# A nanobody against acyl-[acyl-carrier-protein]--UDP-N-acetylglucosamine O-acyltransferase

Target, from Xanthomonas campestris pv. campestris: MRDQAPLIHPTAVIDPAARLASDVRVGAFSLIGADVEIGAGTEVGPHCSIHGPTRIGSNNRFIGHAAIGGEPQDKKYAGERTELVIGNGNVIREFVTINRGTGGGGGITVVGDDNWMLAYTHVAHDCHVGNHCVFSNNTTLAGHVTVGDYVIISGFAGAHQFCRIGAHAFLGMGALTNGDVPPFTMVGSDSLGRPRGINSEGLKRRGFDAERISAIKRAYRTLYVAGLPLAEAKLQLAEQARDSDDVRGLLEFIEAAERPLLR

Starting nanobody, numbered sequentially along the chain: QVQLQESGGGLVQAGGSLRLSCTTSGFAYSTFRLSWFRQAPGEEREFVGAIFRNVDYTDYADSVKGRFTISRDNAKNTFYLQMNSLKTEDTAVYYCARENFGSRKKPKPVWGQGTQVTVSS

All structures and binding effects described here are model predictions, not experimental measurements.

## The three binding loops

The first mutant changes binder Asp56 to Gly in CDR2 and scores below the starting design, which remains the reference for comparison. Asp56 only brushes target Asn88, and glycine has no steady partner. New contacts appear elsewhere, so the contacts do not explain the decline; a more flexible loop is one possible cause.

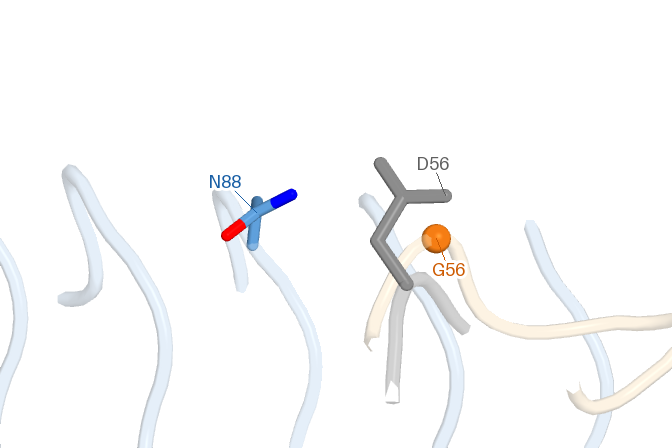
Asp56 to Gly beside target Asn88, with the old side chain gray, the new orange and target residues blue. In every panel, a dashed line is a polar contact in that particular model; only those that persist from model to model count as bonds in the text.

With binder Thr31 to Leu in CDR1, predicted affinity increases. Threonine just reaches target His128, Gly130 and Val147, whereas leucine rests against His128 and Gly130. The larger nonpolar side chain probably fills this space better. The mutant becomes the reference.

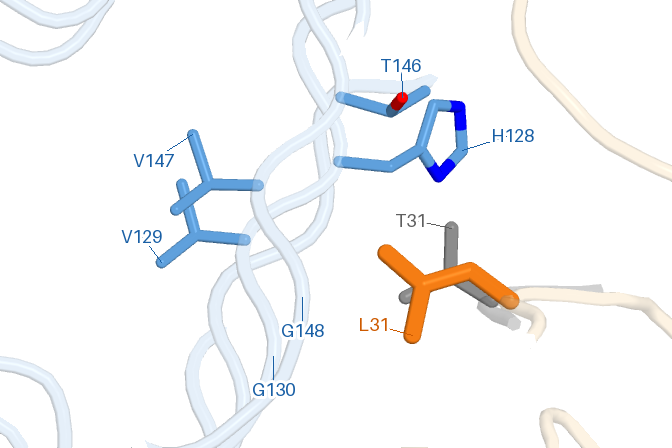
Thr31 to Leu near target His128, Gly130 and Val147.

Binder Phe101 to Ile in CDR3 is predicted to strengthen binding. Isoleucine keeps the contact with target His128 and adds Thr146, suggesting that a compact branched chain fits better than a flat ring. Binder Phe52 also reaches that histidine, although binder Gly26 loses its backbone hydrogen bond to target Glu252. Ile101 is carried forward.

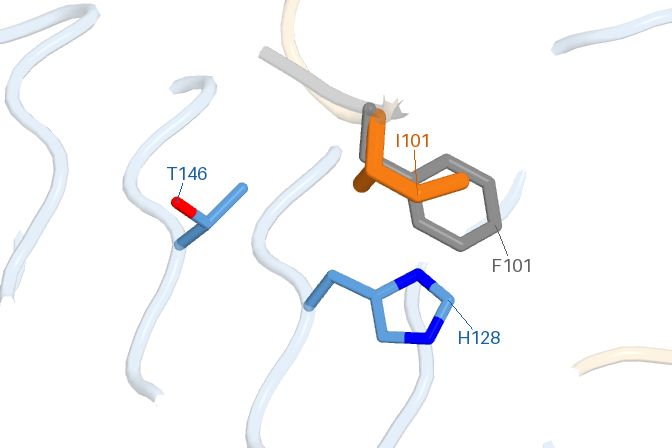
Phe101 to Ile with target His128 and Thr146.

Changing binder Arg104 to Lys leaves predicted affinity about the same. Both residues lie against target Phe162 and make a backbone hydrogen bond to target Glu258. Lysine avoids the close approach to the like-charged target Arg259, without evident benefit, and Arg104 stays.

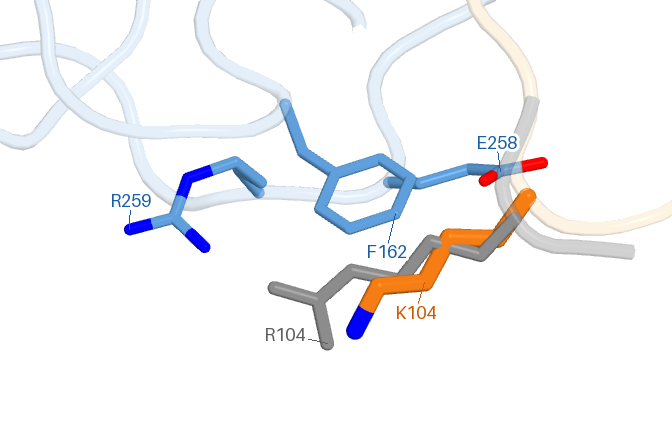
Arg104 to Lys among target Phe162, Glu258 and Arg259.

For binder Tyr57 to Arg in CDR2, the predicted effect is positive. Tyrosine hydrogen-bonds to target Glu83 and touches target Arg55, Val85 and Ile108. Arginine keeps the Val85 contact and forms a salt bridge with Glu83. Pairing the charges apparently outweighs the lost ring contacts, and Arg57 joins the reference.

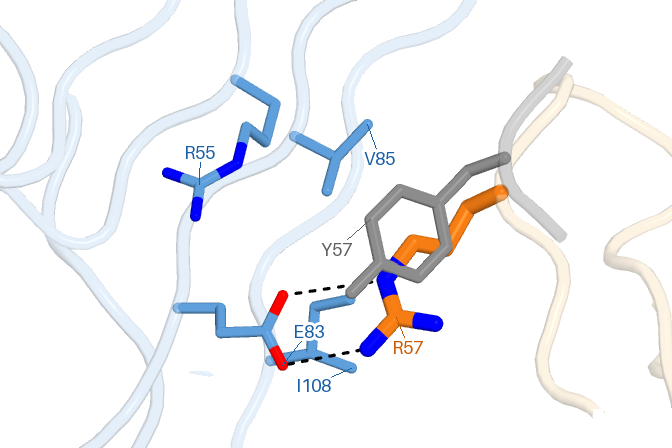
Tyr57 to Arg with target Arg55, Glu83, Val85 and Ile108.

A mutant combining binder Leu34 to Ile and Ile101 to Phe scores far below the reference. Position 34 has no steady target contact either way, while Phe101 keeps target His128 and trades Thr146 for Ile108. The nanobody shifts, losing hydrogen bonds from its Ser25 to target Glu252 and from its Asn54 to target Val129. Phenylalanine was less favored earlier, but each substitution's share is unknown.

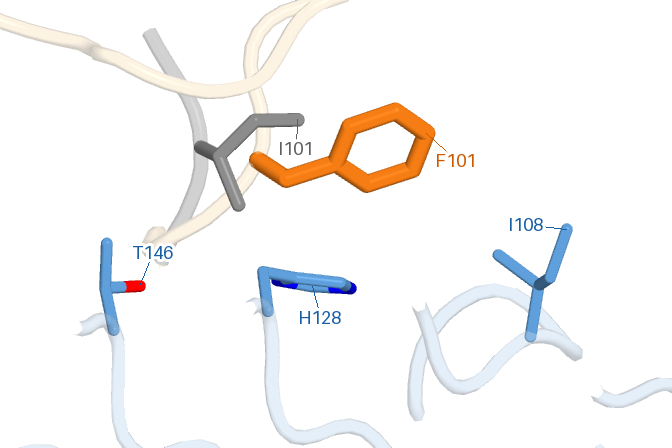
Ile101 to Phe near target Ile108, His128 and Thr146.

Together, binder Tyr29 to Leu and Ser103 to His are predicted to weaken binding greatly. Leu29 still meets target Phe184 and Gly249 but cannot make tyrosine's hydrogen bond to target Asp246. His103 touches target His144 in place of serine's hydrogen bond to target Glu258, and the binder moves. Either polar loss could matter, and neither substitution is kept.

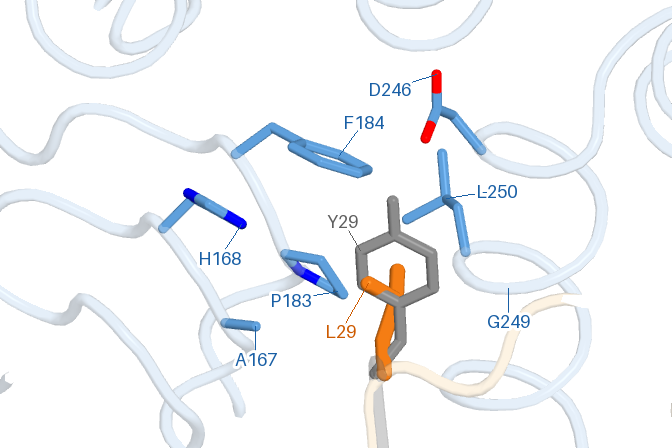
Tyr29 to Leu near target Phe184, Asp246 and Gly249.

Binder Asn54 to Arg makes the nanobody far less likely to bind, by the model. Asparagine hydrogen-bonds to the backbone of target Val129. The mutant cannot be placed on the target with confidence, so its contacts are unknown; arginine may simply be too long for this site.

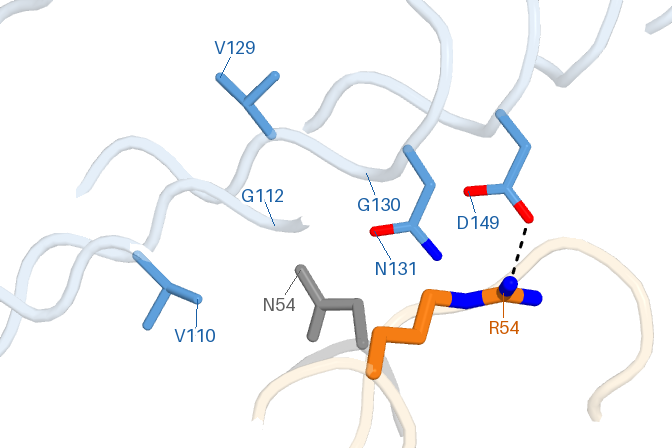
Asn54 to Arg near target Gly112, Val129 and Asn131.

## Contacts near the target helix at Glu252

The mutant with binder Asn100 to Tyr scores about level with the reference. Tyrosine turns a glancing contact with target Ala256 into a fuller one, but covering so small a side chain seems to add little. The reference is unchanged.

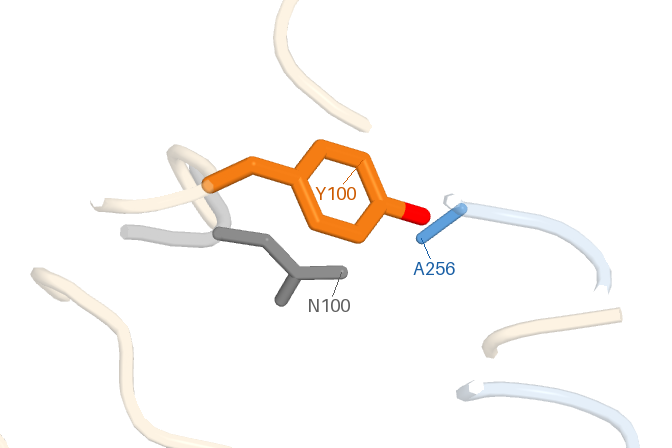
Asn100 to Tyr beside target Ala256.

When binder Leu31 to Pro is combined with Asn100 to Tyr, predicted affinity increases. Proline keeps target His128 and adds Val147, while Tyr100 only grazes target Glu252. The nanobody repositions: its Phe27 settles against target Ala167, His168 and Pro183, and its Tyr29 gives up target Phe184 and the hydrogen bond to Asp246. Since Tyr100 alone was neutral, proline may drive the gain by constraining CDR1, though the two could cooperate. Both enter the reference.

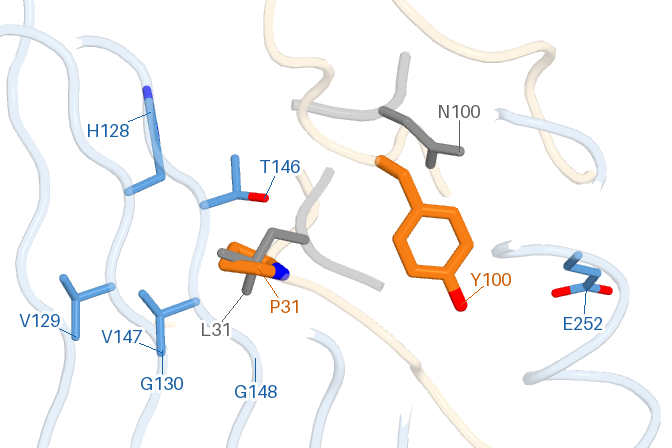
Leu31 to Pro and Asn100 to Tyr with target His128, Val147 and Glu252.

## CDR1, CDR2 and the target backbone

The predicted effect of binder Tyr29 to Asn is strongly negative. Tyrosine now lies along target helix residues Gly249, Glu252 and Phe253, its backbone hydrogen-bonded to that of target Ala167. Asparagine instead pairs its backbone with that of target Asp149, and binder Phe27 loses contacts too. The small amide probably cannot span the space the ring fills.

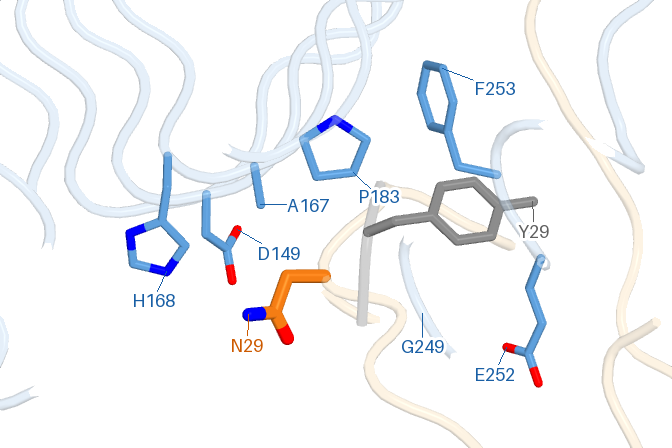
Tyr29 to Asn near target Asp149, Ala167, Gly249 and Phe253.

Binder Asn54 to Ser scores below the reference. Asparagine touches target Gly112 and hydrogen-bonds to the backbone of target Val129, whereas serine only skims this surface, probably being too short to hold the bond. Binder Phe27 also loses its contacts with target Ala167, His168 and Pro183.

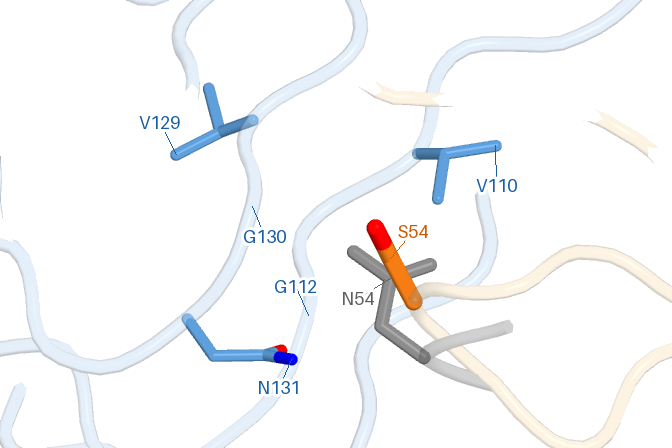
Asn54 to Ser near target Val110, Gly112 and Val129.

Predicted affinity decreases sharply with binder Tyr29 to Phe plus Ile101 to Phe. Phe29 keeps the backbone bond to target Ala167 but leaves Glu252 and Phe253 for Pro183 and Phe184, apparently displacing binder Phe27. Phe101 loses target Thr146. The tyrosine hydroxyl may matter, but this double mutant does not isolate it.

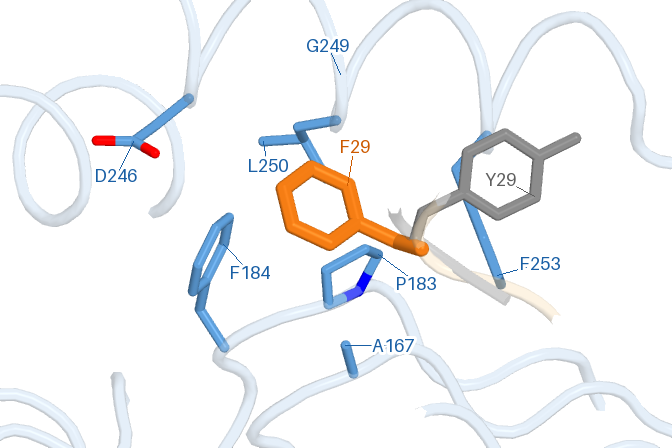
Tyr29 to Phe among target Ala167, Pro183, Phe184 and Gly249.

Binder Pro31 to Gln is predicted to weaken binding. Glutamine hydrogen-bonds to the backbone of target Val147, replacing proline's close fit against that residue and His128. The binder shifts, gaining hydrogen bonds to target Glu252 and Glu255 while its Phe27 leaves target Ala167, His168 and Pro183. The added bonds seem not to repay the lost packing.

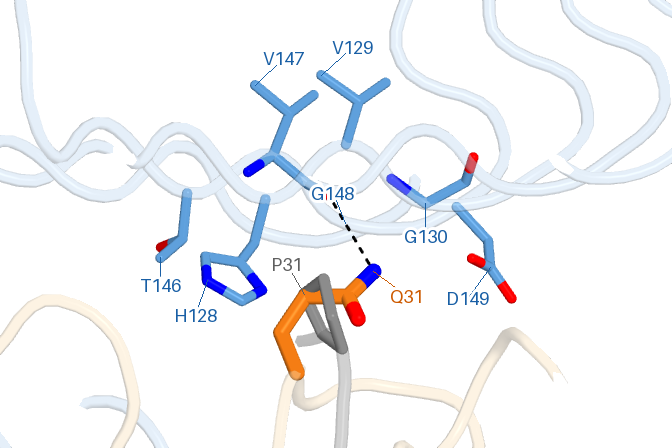
Pro31 to Gln near target His128 and Val147.

With binder Tyr29 to Lys, the nanobody is much less likely to bind, by the model. Lysine leaves the helix to lie against target Asp149 and Ala167, bonding backbone to backbone with Asp149. Binder Phe27 again loses contacts, and a new salt bridge from binder Arg98 to target Glu252 does not compensate. A long flexible chain appears to be a poor substitute for the ring.

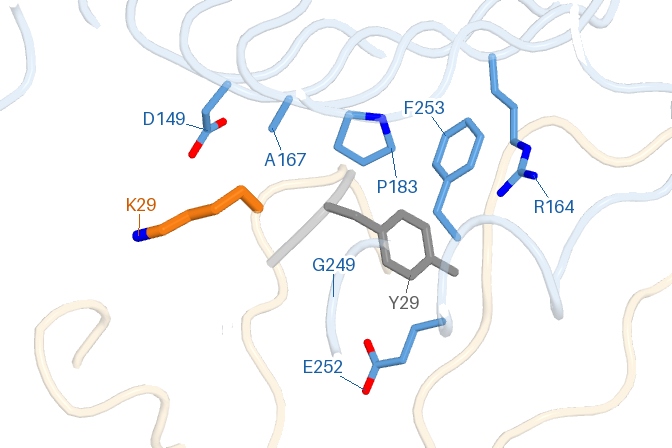
Tyr29 to Lys near target Asp149, Ala167, Glu252 and Phe253.

## Around target Glu258 and Glu83

Binder Lys105 to Arg has an essentially neutral predicted effect. Lysine rests against target Glu258 and makes a backbone hydrogen bond to it; arginine only brushes target Ala257 and Glu258. The lysine contacts therefore seem dispensable, though Lys105 stays.

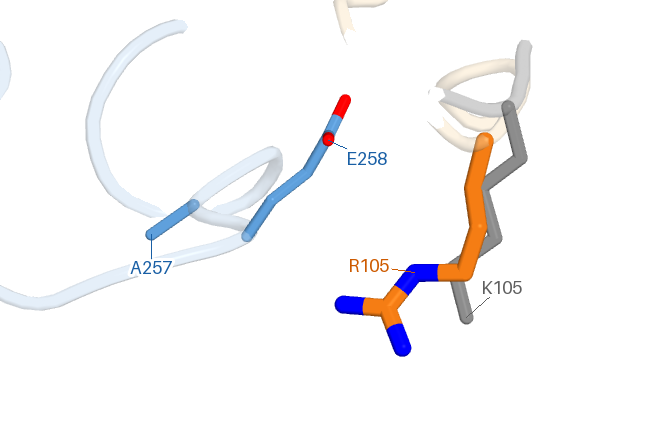
Lys105 to Arg beside target Ala257 and Glu258.

On changing binder Arg57 to Tyr, predicted affinity decreases. The ring regains contacts with target Arg55, Val85 and Ile108, but the salt bridge to target Glu83 becomes a hydrogen bond. This supports the earlier inference that charge matters more here than contact area, and Arg57 is retained.

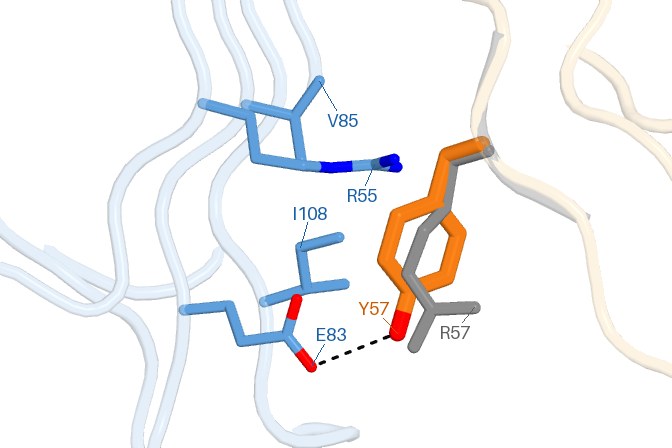
Arg57 to Tyr with target Arg55, Glu83, Val85 and Ile108.

## The whole interface

The best design carries Thr31 to Pro, Tyr57 to Arg, Asn100 to Tyr and Phe101 to Ile. It scores far above the starting nanobody, and its interface is predicted with confidence.

Final sequence: QVQLQESGGGLVQAGGSLRLSCTTSGFAYSPFRLSWFRQAPGEEREFVGAIFRNVDRTDYADSVKGRFTISRDNAKNTFYLQMNSLKTEDTAVYYCAREYIGSRKKPKPVWGQGTQVTVSS

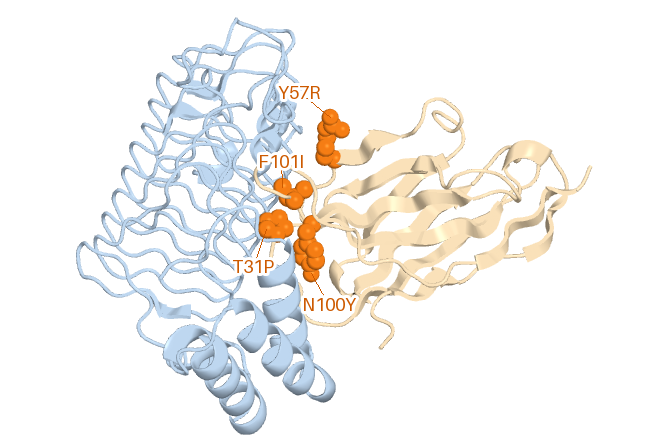
The final complex, with the target pale blue, the binder pale orange and side chains that differ from the start as orange spheres.

In CDR1, the predictions favor tyrosine at binder position 29 against the target helix, and proline at 31 against target His128 and Val147. This arrangement places binder Phe27 on target Ala167, His168 and Pro183, contacts that several lower-scoring mutants lose, although position 27 itself was never varied.

In CDR2, they favor asparagine at 54, which reaches the backbone of target Val129, and a positively charged arginine at 57 opposite target Glu83. In CDR3, they favor a branched aliphatic isoleucine at 101 against target His128 and Thr146, while binder positions 104 and 105 accept either lysine or arginine.

The predictions argue against glycine at binder position 56, asparagine or lysine at 29, glutamine at 31, serine or arginine at 54, and phenylalanine at 101. They also disfavor gaining polar contacts at the expense of CDR1 packing.